Client: The site I want a nanobody to cover on the bacterial UPF0235 protein BK004_02525 is mostly strands and loops, with small greasy side chains scattered among charged ones. How does a binder suit both?

Target: MSQTIAVKVTPRSKENRIVGFKDGVLRVRITAPPVDGKANKALVVFLADAWGVPKSSIKIIQGETSREKVLEVPDNTPLQKGMI

Starting nanobody: EVQLVESGGGLVQPGGSLRLSCAASGVTSSVAYTGWFRQAPGKGREFVATHVTYSGGSRTNYADSVKGRFTISRDNAGNSVYLQMNSLRAEDTAVYYCLFFPLGSGGWQEGPTYWGQGTQVTVSS

Consultant: We can take it change by change, numbering each chain sequentially rather than by an antibody scheme. Every structure and outcome here is computed, not measured.

Client: In the first round, binder A32 in CDR1 rests against target Q62. Should I expect A32L to leave binding intact, or change it?

Consultant: Predicted binding changes for the worse. No reliable pose emerges; leucine may be too bulky there.

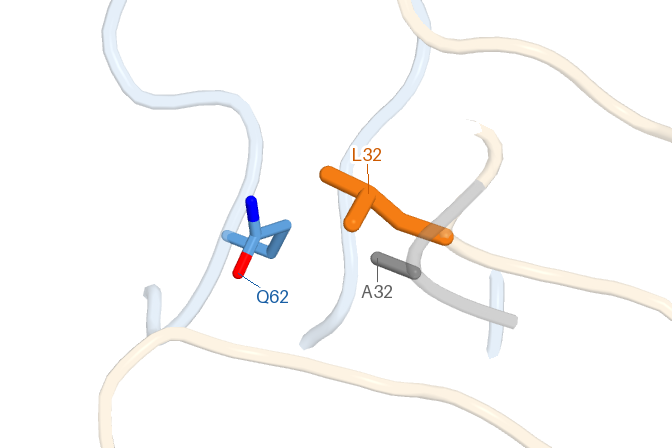
A32L near target Q62, with the old side chain gray, the new one orange and target residues blue. Here and below, any dashes link polar atoms that lie close in one sampled model; the text counts only contacts that most of the models share.

Client: Binder Y33 lies on target I5, A6 and V70, and Y54 in CDR2 on I61 and Q62. How does the Y33L and Y54L variant compare with the starting design?

Consultant: It is predicted to bind more weakly, with no dependable placement. Losing a broad ring over that hydrophobic patch could matter, but the pair cannot be separated here.

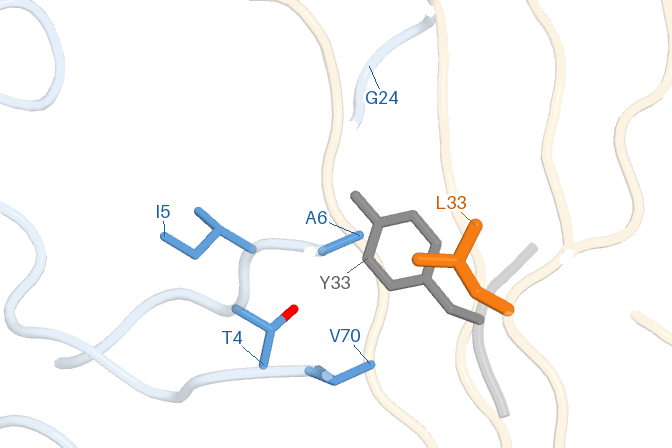
Y33L with target T4, I5, A6, G24 and V70.

Client: In CDR3, F101 covers target A6, K8, V25 and E68, while W108 nestles among V9, P11, P34, A39, N40, T65 to R67 and K69. Tell me whether F101Y with W108G affects binding.

Consultant: It seems to: modelled binding weakens and the pose becomes uncertain. Glycine would leave the tryptophan's niche empty, though either change could be responsible.

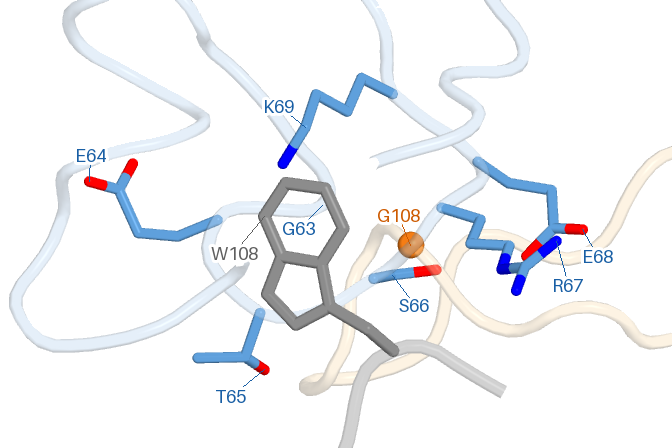
W108G, laid onto the earlier design's pose, beside target G63 to K69.

Client: Binder R59 hydrogen-bonds to target S2 and forms a salt bridge with E72; G111's backbone bonds to K8 and E68. What should I expect from R59K with G111I?

Consultant: A predicted change for the better, so both carry forward. K59 keeps arginine's bonds and also packs against E72, while I111 keeps the backbone bonds and leans on E68. Binder F101 now reaches V70, though W108 loses N40 and a backbone bond to T65. Closer packing may explain the gain, without singling out either change.

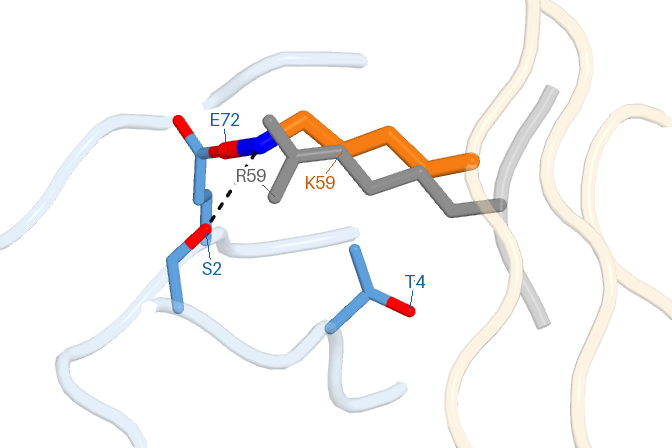
R59K with target S2, T4 and E72.

Client: Binder G104 bonds through its backbone to target S66 and E68, and G107 grazes T65. Describe binding with G104L and G107T.

Consultant: It is computed to be weaker than for the best design so far, with no settled pose. The loop may need glycine's small size or backbone freedom at one or both positions.

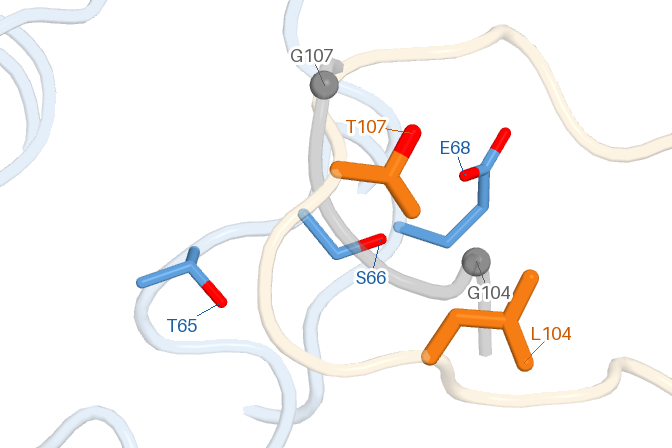
G104L and G107T near target T65, S66 and E68.

Client: Binder A32 sits against target Q62, and Q109 only brushes R67 and E68. Do A32G and Q109V together affect binding?

Consultant: They seem to: predicted binding improves, and both stay. G32 eases off Q62, V109 remains peripheral, and binder K59 gains target Q3 while T113 loses V25. These contacts offer no clear explanation.

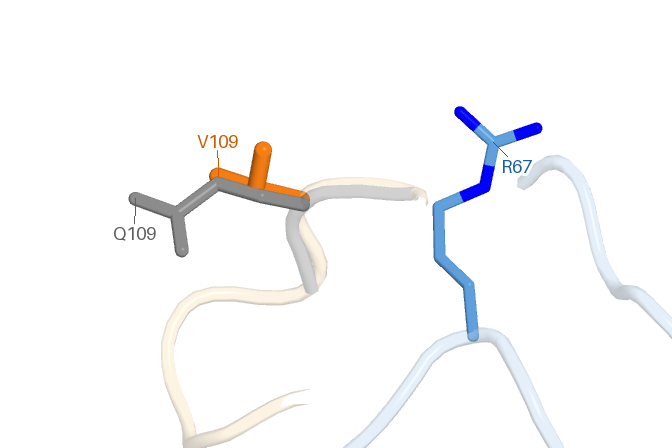
Q109V beside target R67.

Client: Binder G32 hardly meets target Q62, and F101 spans A6, K8, V25, E68 and V70. Would G32P with F101M leave binding intact?

Consultant: The prediction is a change for the worse. P32 presses on Q62, but M101 misses K8 and V70, and binder I111 stops packing on E68. Methionine may cover less than the ring did, or proline may constrain CDR1.

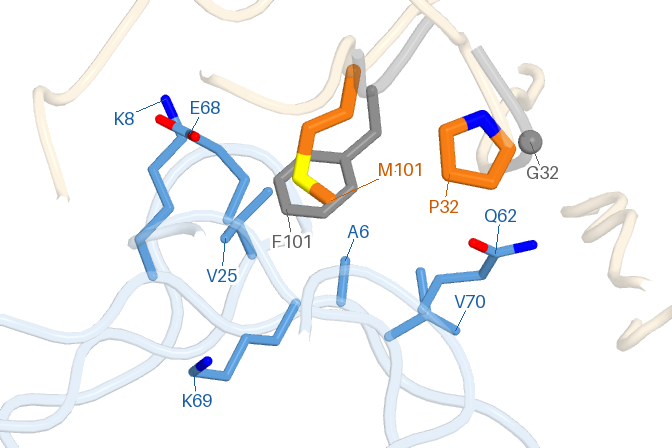
G32P and F101M with target A6, K8, V25, Q62, E68 and V70.

Client: Binder I111 leans on target E68, with backbone bonds to it and K8. How does I111L compare with the best design so far?

Consultant: It is expected to bind more weakly. Leucine keeps those contacts, but binder L103 loses target G63. Perhaps isoleucine's branching near the backbone holds the loop in a better shape.

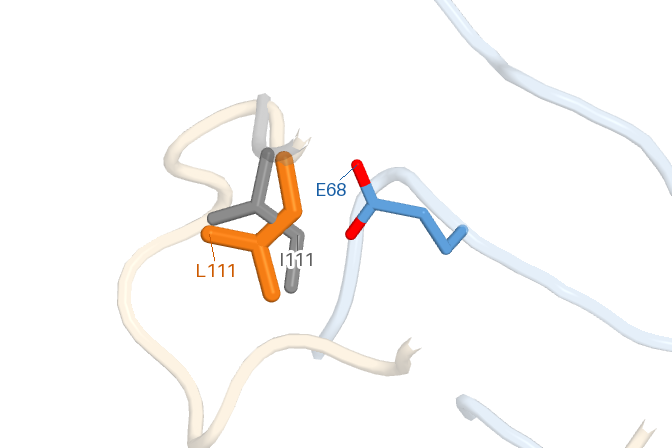
I111L beside target E68.

Client: Binder V52 touches target T4 and V70, while V109 skims R67 and E68. Tell me whether V52L with V109D matters.

Consultant: It seems to: modelled binding weakens sharply. Both keep their contacts, yet binder Y33 loses target I5, and K59 no longer packs on S2 or Q3. The longer leucine might displace its neighbours, or aspartate might be repelled by E68.

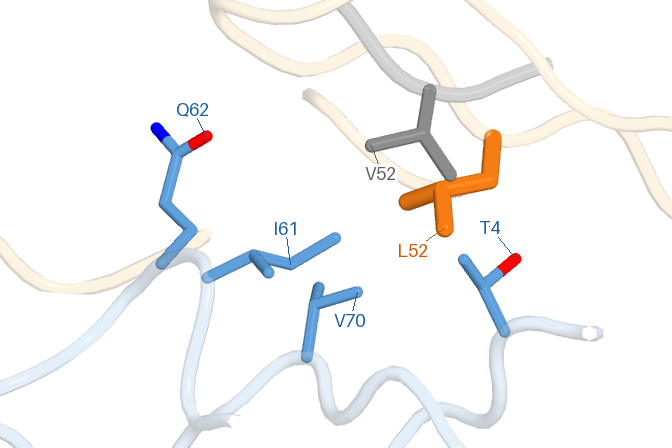
V52L with target T4, I61, Q62 and V70.

Client: Binder Y54 now only grazes target Q62. Should I expect Y54L alone to change binding?

Consultant: Yes, for the better in the prediction, and it is kept. L54 lightly touches I61 and Q62, too little to explain the gain. This casts suspicion on Y33L in the earlier pair, although the surrounding design has since changed.

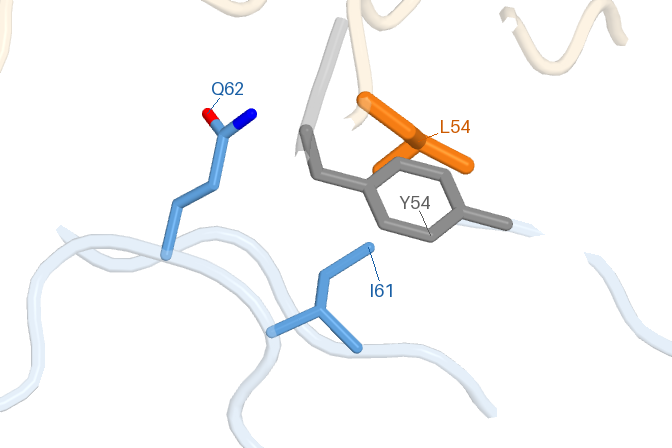
Y54L near target I61 and Q62.

Client: Binder E110 forms salt bridges with target K8, R27 and R67. Describe how the E110R variant binds.

Consultant: Far more weakly than the best design so far, by prediction, and without a trustworthy pose. Putting a positive charge into that basic cluster probably turns attraction into repulsion.

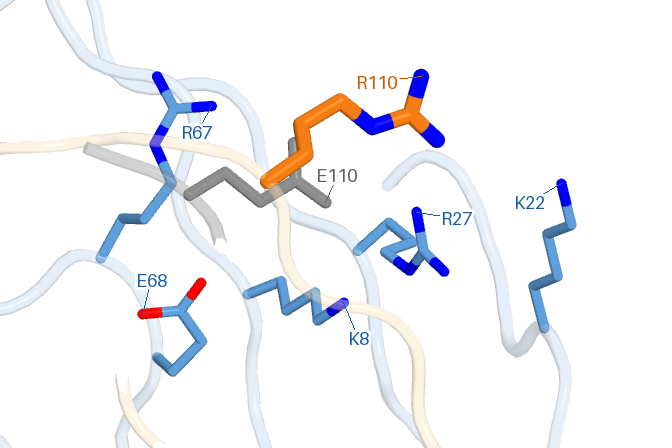
E110R with target K8, K22, R27, R67 and E68.

Client: Binder K59 lies along target S2, Q3 and T4, and I111 against E68. Does restoring the original residues, with K59R and I111G, affect binding?

Consultant: It seems to: computed binding drops steeply, and no convincing pose remains. That agrees with the earlier gain from lysine and isoleucine, but still cannot apportion it.

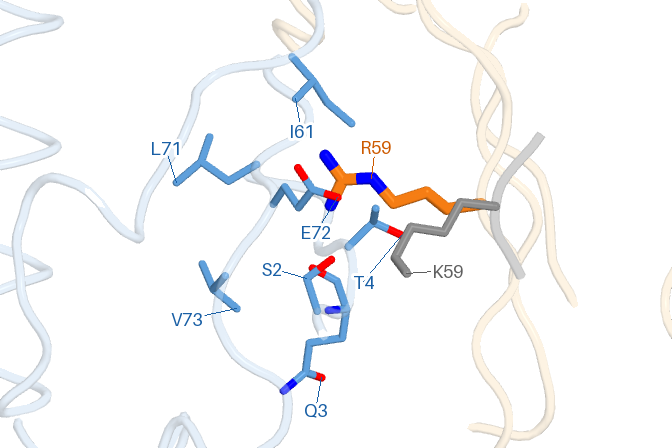
K59R, laid onto the earlier design's pose, near target S2, Q3, T4 and E72.

Client: Binder L99, at the base of CDR3, scarcely reaches target D23. Will L99M leave binding intact?

Consultant: It is predicted to change it for the better, so it joins the best design so far. M99 is just as marginal to D23, leaving the gain unexplained by contacts.

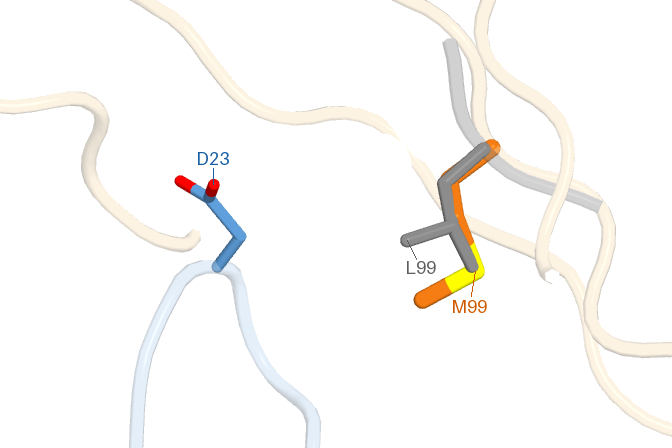
L99M near target D23.

Client: Binder L103 rests on target Q62, G63 and E68. How does L103A compare?

Consultant: It is predicted to bind much more weakly. A103 touches K69 instead. Binder G107 gains a backbone bond to R67, but Y33 loses T4 and I5, and V52 loses V70. Leucine's bulk probably helps seat the whole binding face.

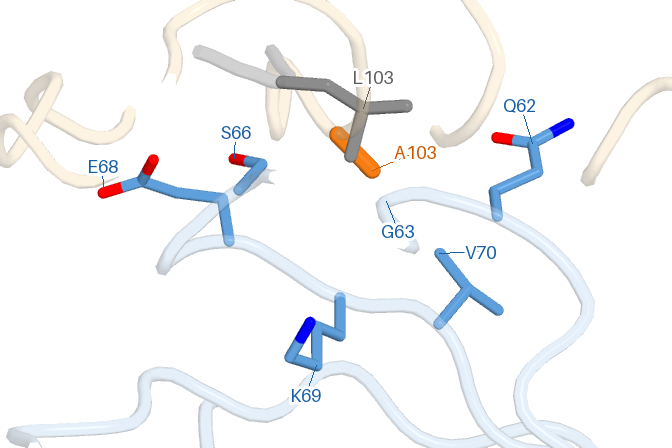
L103A with target Q62, G63, E68 and K69.

Client: Binder F101 still covers the target patch from A6 to V70, and G106 brushes T65. Tell me whether F101M with G106L affects binding.

Consultant: It seems to: predicted binding falls a long way. M101 again misses V70, L106 finds no lasting partner, and binder F37 and K59 lose target D23 and Q3, respectively. Methionine looks a poorer fit, but the lost glycine could also be responsible.

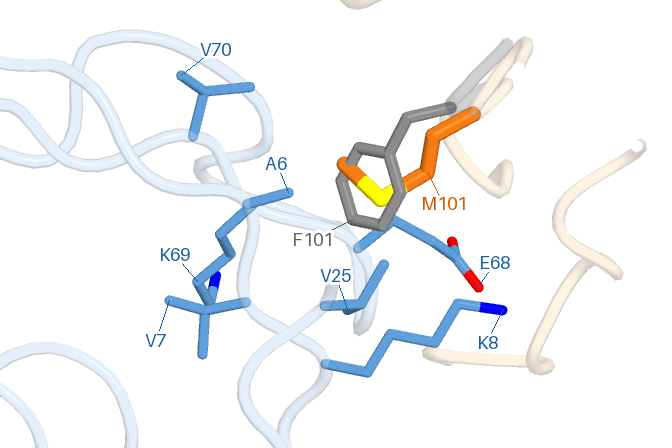
F101M with target A6, K8, V25, E68 and V70.

Client: With binder F101 on target A6, K8, V25, E68 and V70, what should I expect from F101Y alone?

Consultant: A large predicted change for the worse. Y101 hydrogen-bonds to the backbone of target V7 and K69 but stops packing on K8, and binder T113 loses its bond to K8. Accommodating the hydroxyl may shift the ring, costing more than the new bonds repay.

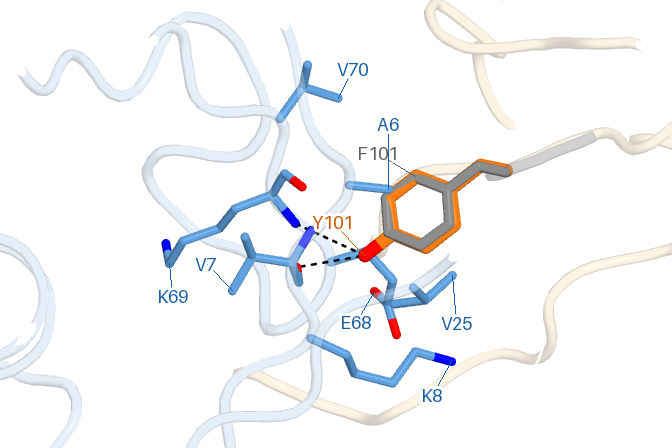
F101Y with target A6, V7, K8, V25, K69 and V70.

Client: Which design comes out best overall?

Consultant: The one carrying A32G, Y54L, R59K, L99M, Q109V and G111I. It has a confidently modelled interface and is predicted to bind far better than the start.

Final nanobody: EVQLVESGGGLVQPGGSLRLSCAASGVTSSVGYTGWFRQAPGKGREFVATHVTLSGGSKTNYADSVKGRFTISRDNAGNSVYLQMNSLRAEDTAVYYCMFFPLGSGGWVEIPTYWGQGTQVTVSS

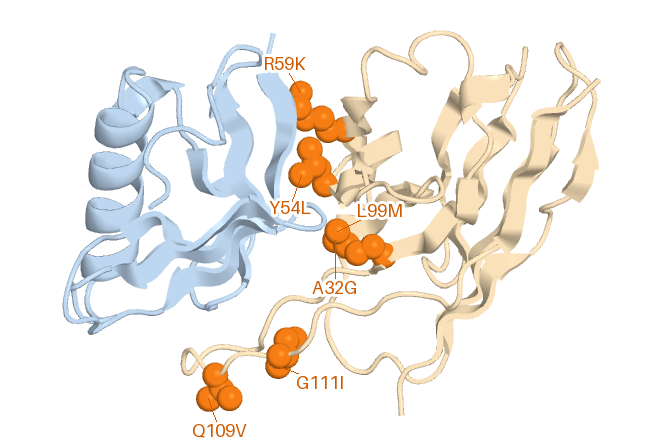
The final complex, with the target pale blue, the binder pale orange and side chains that differ from the start as orange spheres.

Client: So what does this target want from a binder?

Consultant: The predictions favor phenylalanine at binder 101 over target A6, V25 and V70, a bulky hydrophobic residue at 103 against Q62 and G63, and an acid at 110 facing K8, R27 and R67. They favor isoleucine at 111 against target E68, together with lysine at 59 near S2 and E72. Binder Y33, V52 and W108 also carry the modelled interface, though none was changed alone. At the edges, the predictions prefer leucine at 54 and methionine at 99.

They argue against a hydroxyl at binder 101, shrinking 103, a positive charge at 110 and bulk at 32. Less certainly, they favor leaving the CDR3 glycines at 104, 106 and 107 untouched.